Shaping a nanobody against FliW

The starting design is a nanobody whose three binding loops, CDR1, CDR2 and CDR3, sit against strands and adjoining loops of the flagellar assembly factor FliW. Every structure and binding outcome described here is computed, not measured.

Target sequence: MIILKSERFGELNIDENEIIYFPLGIPGVPFDRFIIKDLIEPVKWLIAIDDTDVAMLIIQPFKYFPDYGFELSDEIVSVLDAKSEEELEIYVSLLKYNDGVAANLKSPFVINKNKKIGVQILLEDDRYSFKEPIKK

Starting nanobody: EVQLLESGGGLVQPGGSLRLSCAASGFTFSEYMMSWVRQAPGKGPEWVSAIHLGNVFTDYADSVKGRFTISRDNSKNTLYLQMNSLRAEDTAVYYCAKGPFKSVDYIQYRGQGTLVTVSS

A model of the two together, with the target as the first chain:
């Protein structure tokens, strides 16, 4: 049990089993240990446990982008220690965009929910944008 | 200093409507999830509704779904709660709240509240 005090989040009581390790890191972020906390359905926080000021909003993309999909390389599957697709959860980050919200479909997070291992990958598919608007 | 000031409460007949407002200051309002929480006489606080990312994501307690509508005007630093089809059990002090999660246990700041009384 880890207790973190944060101006933004108050007192966080963290079960060590909830900590997601990013062995390849997250580009531009100097931390590799994260938790996911619910914010407001369907939005969640991805929070760095080593500095809770580093946090981003994430969402599972398929409700809003039903045709979204991509292949994982053998290297990424190995890093995730994934035995099946059922172990994997896909998240994309959210950002402000004009008067609303956009999703980063170009750089998803892939998380093995059983092993608590995550990666952020960069898709080479030109169909996907770093700032894809979420329509209501 | 974070300040939240609720207004718009009052006495209303069952089936009636009220609109609550919350004026916010002391923080960048648009960057934070905002909530309404209520406390009926002799009871613990109850989360009612939350809103984040402009008006894009909203959520409601089952007891108020379909009757209450949360909204915000980020240009005016104001949070709203439109309450329709009011019932006696909606009688409570209503608080505007700032906190990072949808739970009364994580409220960092709230206002003084505004009293809503629903009575025949």
């Amino acid at each position: 049990m880890i207790i973190l005090k944060s101006e933004r989040f108050g007192e966080l009581n963290i079960d060590e089993n909830e900590i997601i390790y990013f062995p390849l890191g997250i580009p531009g972020v100097p931390f590799d240990r994260f938790i996911i906390k619910d914010l407001i359905e369907p939005v969640k926080w991805l929070i760095a446990i080593d500095d809770t000021d580093v946090a981003m909003l994430i969402i599972q993309p398929f409700k809003y982008f039903p045709d979204y999909g991509f292949e994982l390389s053998d290297e990424i599957v190995s890093v995730l220690d994934a035995k099946s697709e059922e172990e994997l959860e896909i998240y994309v980050s959210l950002l402000k965009y004009n008067d609303g919200v956009a999703a980063n479909l170009k750089s998803p997070f892939v998380i093995n929910k059983n092993k608590k291992i995550g990666v952020q990958i960069l898709l080479e598919d030109d169909r996907y944008s770093f700032k894809e608007p979420i329509k209501k | 200093e974070v300040q939240l000031l609720e207004s718009g409460g009052g006495l209303v007949q069952p089936g009636g409507s009220l609109r609550l407002s919350c004026a916010a200051s002391g923080f960048t309002f648009s960057e934070y999830m905002m909530s309404w929480v209520r406390q009926a006489p002799g009871k613990g606080p109850e989360w009612v509704s939350a809103i984040h990312l402009g008006n894009v994501f909203t959520d409601y307690a089952d007891s108020v779904k379909g009757r209450f509508t949360i909204s915000r005007d980020n240009s005016k630093n104001t949070l709203y709660l439109q309450m329709n089809s009011l019932r006696a059990e909606d009688t409570a002090v209503y608080y505007c709240a700032k906190g990072p999660f949808k739970s009364v246990d994580y409220i960092q700041y709230r206002g003084q509240g505004t009293l809503v009384t629903v009575s025949s």

Residues are numbered sequentially along each chain, not by an antibody scheme. The binder's Met33 and His52 lie against target Leu39, and its Phe57 covers target Pro42 and Val43. In CDR3, Phe101 nestles among target Phe9, Leu12, Lys37 and Trp45. This design is the first baseline, and each step that improves on the baseline takes its place.

1. Q: In CDR2, His52 touches target Leu39. What does the replacement His52Leu do?
A: It is predicted to improve binding and enters the baseline. Leucine keeps target Leu39 and also reaches Ile40, Val43 and Leu57, while binder Ser30 gains a hydrogen bond to target Lys96. A nonpolar side chain probably suits this oily patch better than polar histidine.

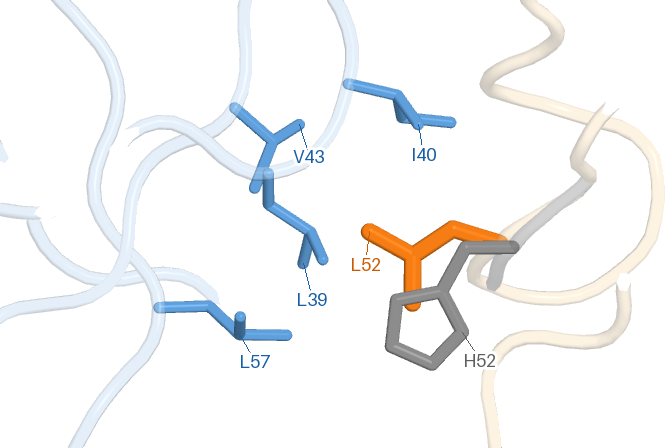
His52Leu beside target Leu39, Ile40, Val43 and Leu57, with the old side chain gray, the new one orange and the target blue. These views use one predicted model apiece and draw its polar contacts as dashes; only those that persist from model to model count as bonds in the text.

2. Q: Binder Leu52 now occupies that patch, and binder Tyr106 hydrogen-bonds to the backbone of target Glu11. How do Leu52Trp and Tyr106Lys fare together?
A: They are predicted to impair binding severely, and the nanobody has no reliable placement. Tryptophan may be too bulky, or lysine may forfeit the hydrogen bond; this step cannot separate the two.

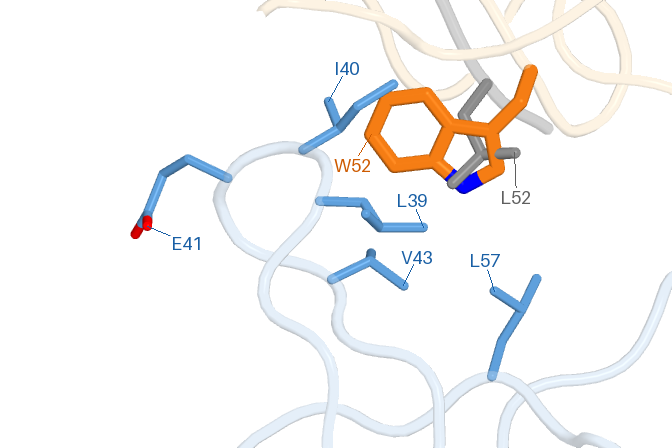
Leu52Trp with target Leu39, Ile40, Val43 and Leu57.

3. Q: Next along CDR2, Leu53 rests on target Leu57, Leu94 and Val101. What follows from Leu53His?
A: Predicted binding is greatly impaired. Histidine retains only target Leu57, and the binder's Leu52, Val56 and Phe57 lose contacts too. A polar ring seems to unsettle the surrounding hydrophobic cluster.

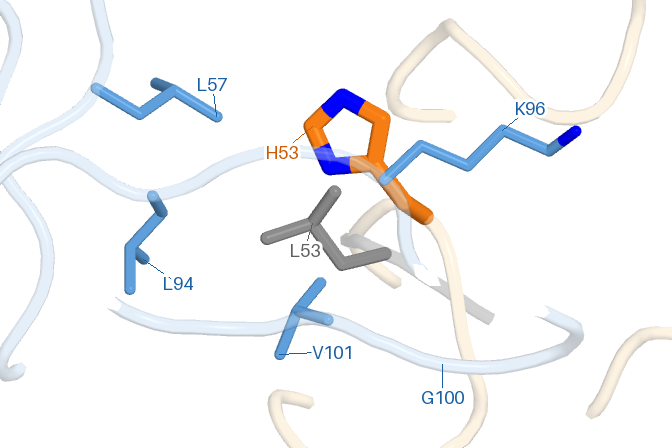
Leu53His with target Leu57, Leu94 and Val101.

4. Q: Binder Leu52 spans target Leu39, Ile40, Val43 and Leu57, while binder Asn55 just grazes target Lys136. What about Leu52Val with Asn55Ser?
A: The pair is predicted to impair binding. Valine reaches only target Leu39 and Ile40, and serine makes no lasting contact. Valine is probably too short to span the patch, though serine may share the blame.

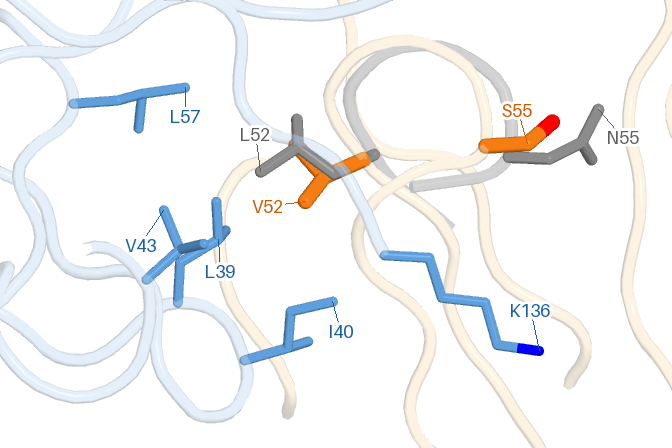
Leu52Val and Asn55Ser with target Leu39, Ile40, Val43, Leu57 and Lys136.

5. Q: Phe29 in CDR1 has no lasting contact with FliW, and Lys102 in CDR3 leans on target Ile40. What comes of Phe29Asp and Lys102Pro?
A: Binding is predicted to improve, and both are carried forward. Pro102 lies on target Leu39, while Asp29 stays out of contact. Binder Met33 picks up target Ile40, although other contacts lapse, including binder Leu52's with target Leu57. Proline may stiffen CDR3 in a useful shape, but neither replacement is tested alone.

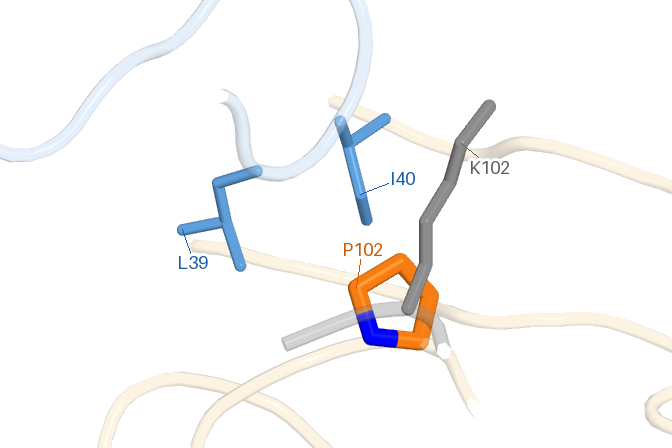
Lys102Pro with target Leu39 and Ile40.

6. Q: Binder Ser30 brushes target Arg8, and binder Pro102 sits on target Leu39. What happens with Ser30Gly and Pro102Gly?
A: They are predicted to impair binding sharply. Gly30 makes no steady contact. Gly102 forms a backbone hydrogen bond with target Leu39, but binder Tyr106 loses its bond to target Glu11. The glycines may loosen the loops more than a new hydrogen bond can repay.

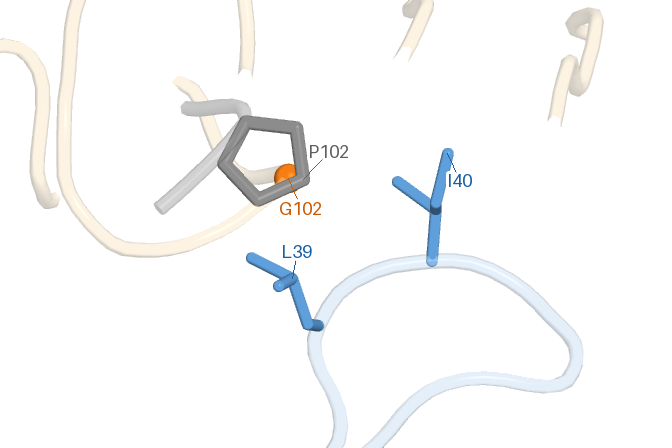
Pro102Gly with target Leu39 and Ile40.

7. Q: Binder Asp29 lies off the interface, whereas binder Phe101 meets target Phe9, Leu12, Lys37 and Trp45. What do Asp29Gly and Phe101Pro do?
A: Predicted binding is heavily impaired, with no trustworthy pose. The likelier cause is the replacement at 101, since proline cannot fill the space of an aromatic ring and also constrains the backbone. A contribution from glycine remains possible.

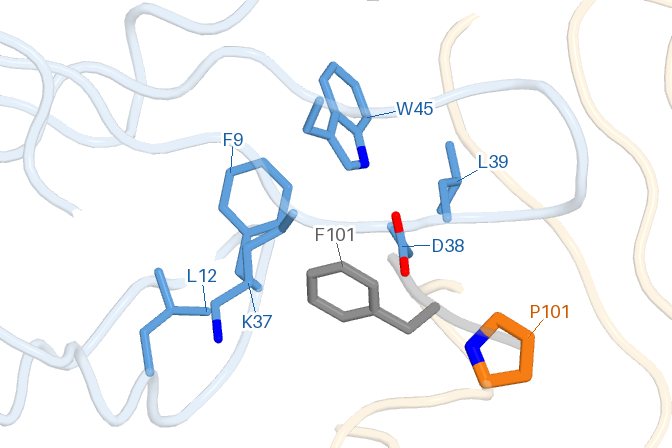
Phe101Pro with target Phe9, Leu12, Lys37 and Trp45.

8. Q: Binder Asp29 has no steady partner, and binder Leu52 touches target Leu39, Ile40 and Val43. How does Asp29Phe with Leu52Asp turn out?
A: This step is predicted to impair binding greatly, leaving the complex uncertain. Phe29 was present in earlier baselines, so suspicion falls on Asp52, whose charge would be costly to bury among hydrophobic side chains.

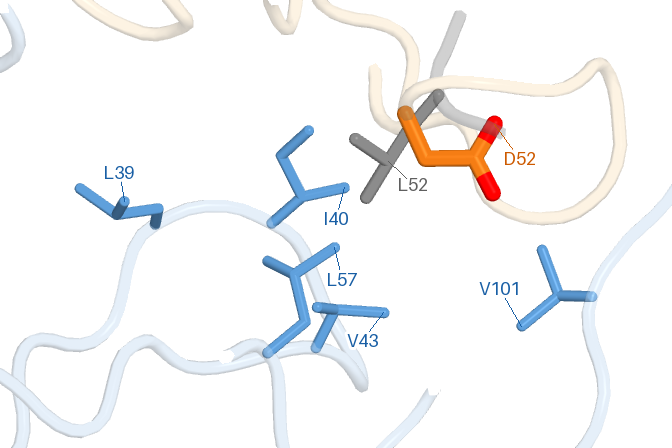
Leu52Asp with target Leu39, Ile40, Val43 and Leu57.

9. Q: In CDR2, Phe57 covers target Pro42, Val43 and Leu94. What is the effect of Phe57Ala?
A: It is predicted to impair binding. Alanine touches only target Ile40, and binder Leu53 slips off target Leu57. CDR3 gains contacts, but these apparently do not make up for the surface the ring covered.

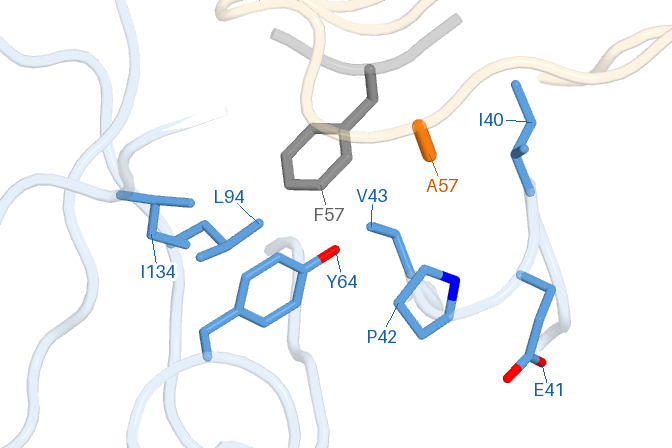
Phe57Ala with target Ile40, Pro42, Val43 and Leu94.

10. Q: Starting from the same ring on target Pro42, Val43 and Leu94, what does Phe57Trp do?
A: It too is predicted to impair binding. Tryptophan keeps those partners, adds target Tyr64, Val101 and Ile134, and hydrogen-bonds to Tyr64. The contacts do not explain the result, and touching more of the target need not mean a better fit.

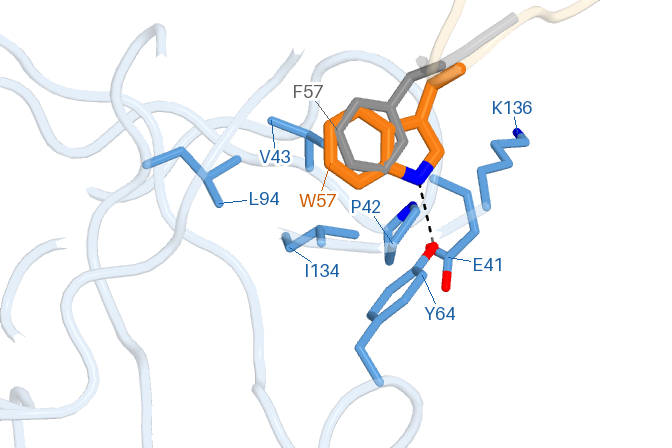
Phe57Trp with target Pro42, Val43, Tyr64, Leu94 and Ile134.

11. Q: Glu31 in CDR1 makes no steady contact, and Pro100 in CDR3 rests on target Phe9. What about Glu31Asp with Pro100Arg?
A: Together they are predicted to impair binding severely. Asp31 only skims target Trp45 and Leu57. Arg100 contacts target Arg8, Phe9 and Trp45, but brings its positive charge close to that of Arg8. Binder Gln108 also loses its hydrogen bonds to the backbone of target Glu7 and Arg8. Charge repulsion is a plausible cause, though it is not isolated here.

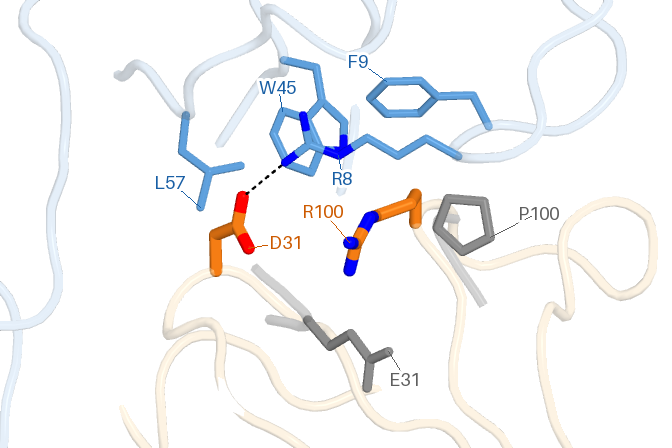
Pro100Arg and Glu31Asp with target Arg8, Phe9, Trp45 and Leu57.

12. Q: Binder Leu52 lies on target Leu39, Ile40 and Val43, and binder Phe101 among target Phe9, Leu12, Lys37 and Trp45. How do Leu52Phe and Phe101Tyr fare?
A: Predicted binding is greatly impaired, and no dependable pose emerges. A ring at 52 may crowd its patch, or the added hydroxyl at 101 may lack room or a partner.

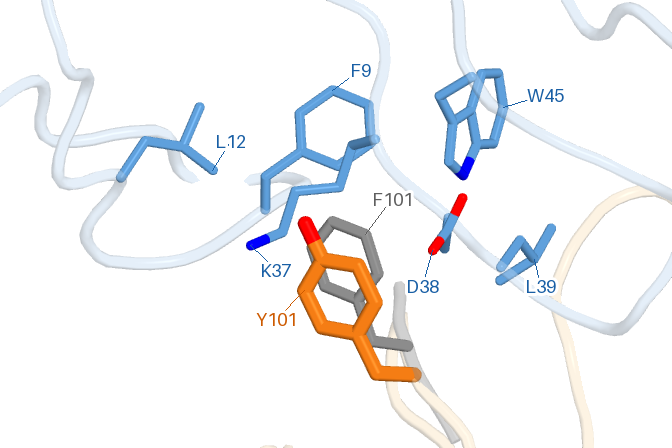
Phe101Tyr with target Phe9, Leu12, Lys37 and Trp45.

13. Q: In CDR1, Asp29 is out of contact and Ser30 lightly touches target Arg8. What follows from Asp29Met and Ser30Thr?
A: They are predicted to impair binding. Met29 finds no steady partner, and Thr30 merely grazes target Lys96. Such faint contacts leave the outcome unexplained.

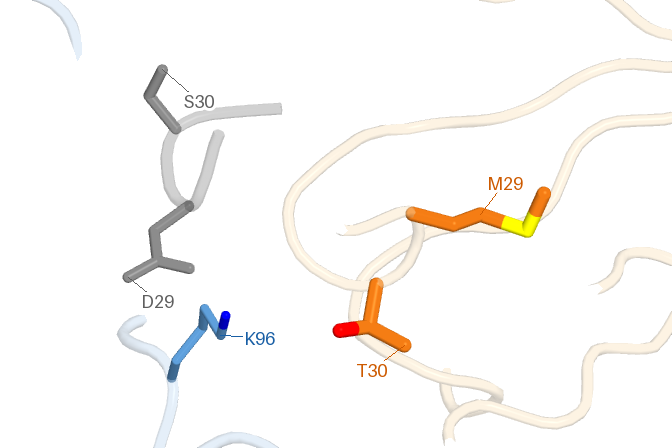
Ser30Thr and Asp29Met with target Lys96, the old binder superimposed on the new pose.

14. Q: Binder Met33 touches target Leu39 and Ile40, and binder Val56 touches target Val101. What comes of Met33Pro and Val56Leu?
A: The pair is predicted to improve binding and joins the baseline. Pro33 keeps target Leu39, while Leu56 reaches both target Val101 and Lys136. Binder Tyr32 now hydrogen-bonds to the backbone of target Arg8, binder Pro100 makes a backbone hydrogen bond to target Trp45, and binder Tyr106 settles on target Phe9. Proline may set the shape of CDR1 while leucine extends CDR2's reach, but their shares are unknown.

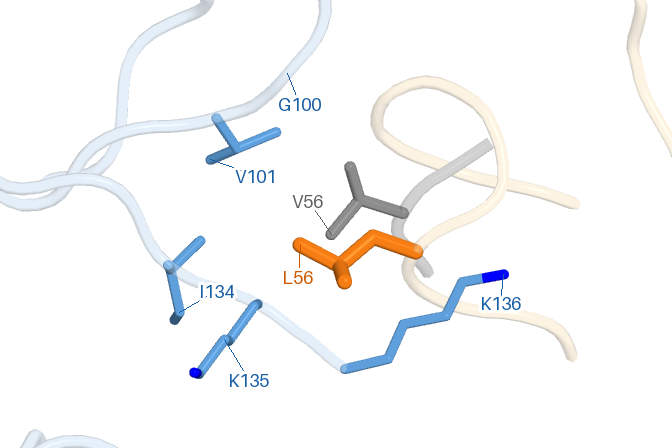
Val56Leu with target Val101, Ile134 and Lys136.

15. Q: Binder Leu53 now meets target Leu57 and Val101, and binder Phe57 meets target Pro42, Val43, Ile59 and Tyr64. What do Leu53Phe and Phe57Tyr do?
A: They are predicted to impair binding drastically, and the nanobody cannot be placed with confidence. Both add bulk, so crowding is a reasonable guess, as is the cost of burying a hydroxyl.

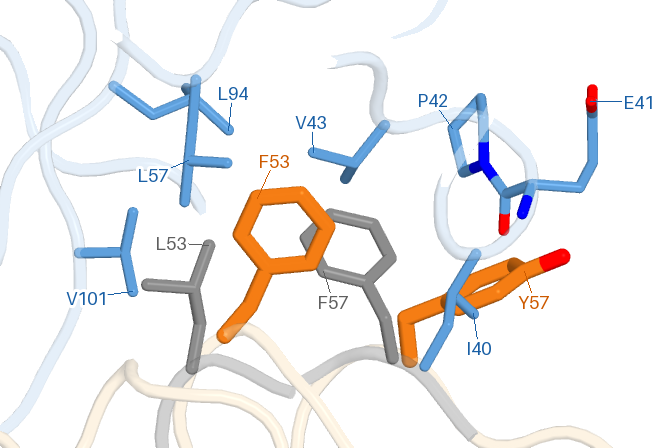
Phe57Tyr and Leu53Phe superimposed on the earlier pose, with target Pro42, Val43, Leu57 and Val101.

16. Q: Binder Asn55 has a backbone hydrogen bond with target Lys136. What happens with Asn55Asp?
A: Predicted binding is essentially unchanged, so the baseline keeps asparagine. Aspartate retains the bond and adds a salt bridge to the same lysine. The attraction may be offset by the cost of drawing both charges away from water.

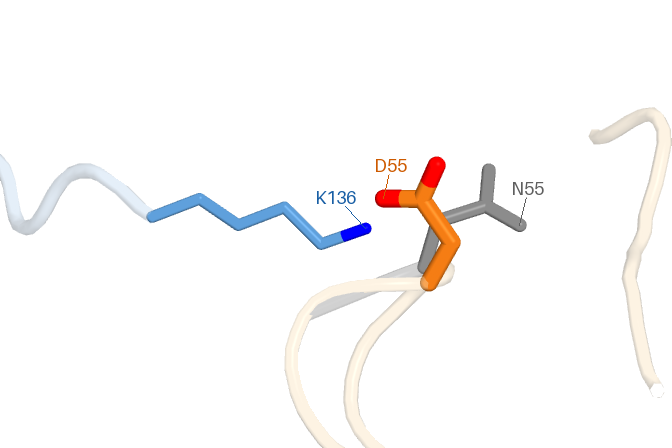
Asn55Asp with target Lys136.

The best design is the baseline from step 14, carrying Phe29Asp, Met33Pro, His52Leu, Val56Leu and Lys102Pro. It is predicted to bind far better than the start, with a confidently modelled interface in which binder Glu31 also forms a salt bridge with target Arg8.

Final nanobody: EVQLLESGGGLVQPGGSLRLSCAASGFTDSEYPMSWVRQAPGKGPEWVSAILLGNLFTDYADSVKGRFTISRDNSKNTLYLQMNSLRAEDTAVYYCAKGPFPSVDYIQYRGQGTLVTVSS

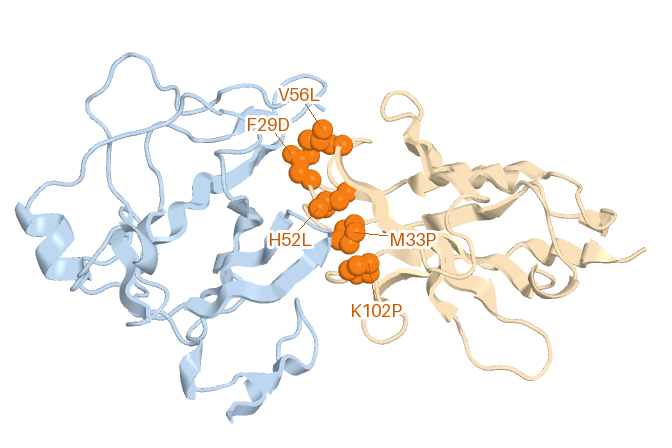
The final complex, with FliW pale blue, the nanobody pale orange and side chains that differ from the start as orange spheres.

What does FliW want from a binder? The predictions favor well-sized hydrophobic side chains in CDR2: leucine at 52 against target Leu39, Ile40 and Val43, leucine at 53 against target Leu57 and Val101, and phenylalanine at 57 over target Pro42 and Val43. Single replacements support each choice. On the weaker evidence of paired replacements, they also favor binder Phe101 beside target Phe9 and Trp45, leucine at binder position 56, and prolines at 33, 100 and 102. Hydrogen bonds from binder Tyr32, Tyr106 and Gln108 to the target's backbone complete the interface.

The predictions argue against histidine at binder position 53, and against either alanine or tryptophan at 57. More tentatively, they disfavor a shorter or charged side chain at 52, bulky aromatic rings at 52 or 53, proline or tyrosine at 101, glycine at 30 and 102, and a positive charge next to target Arg8.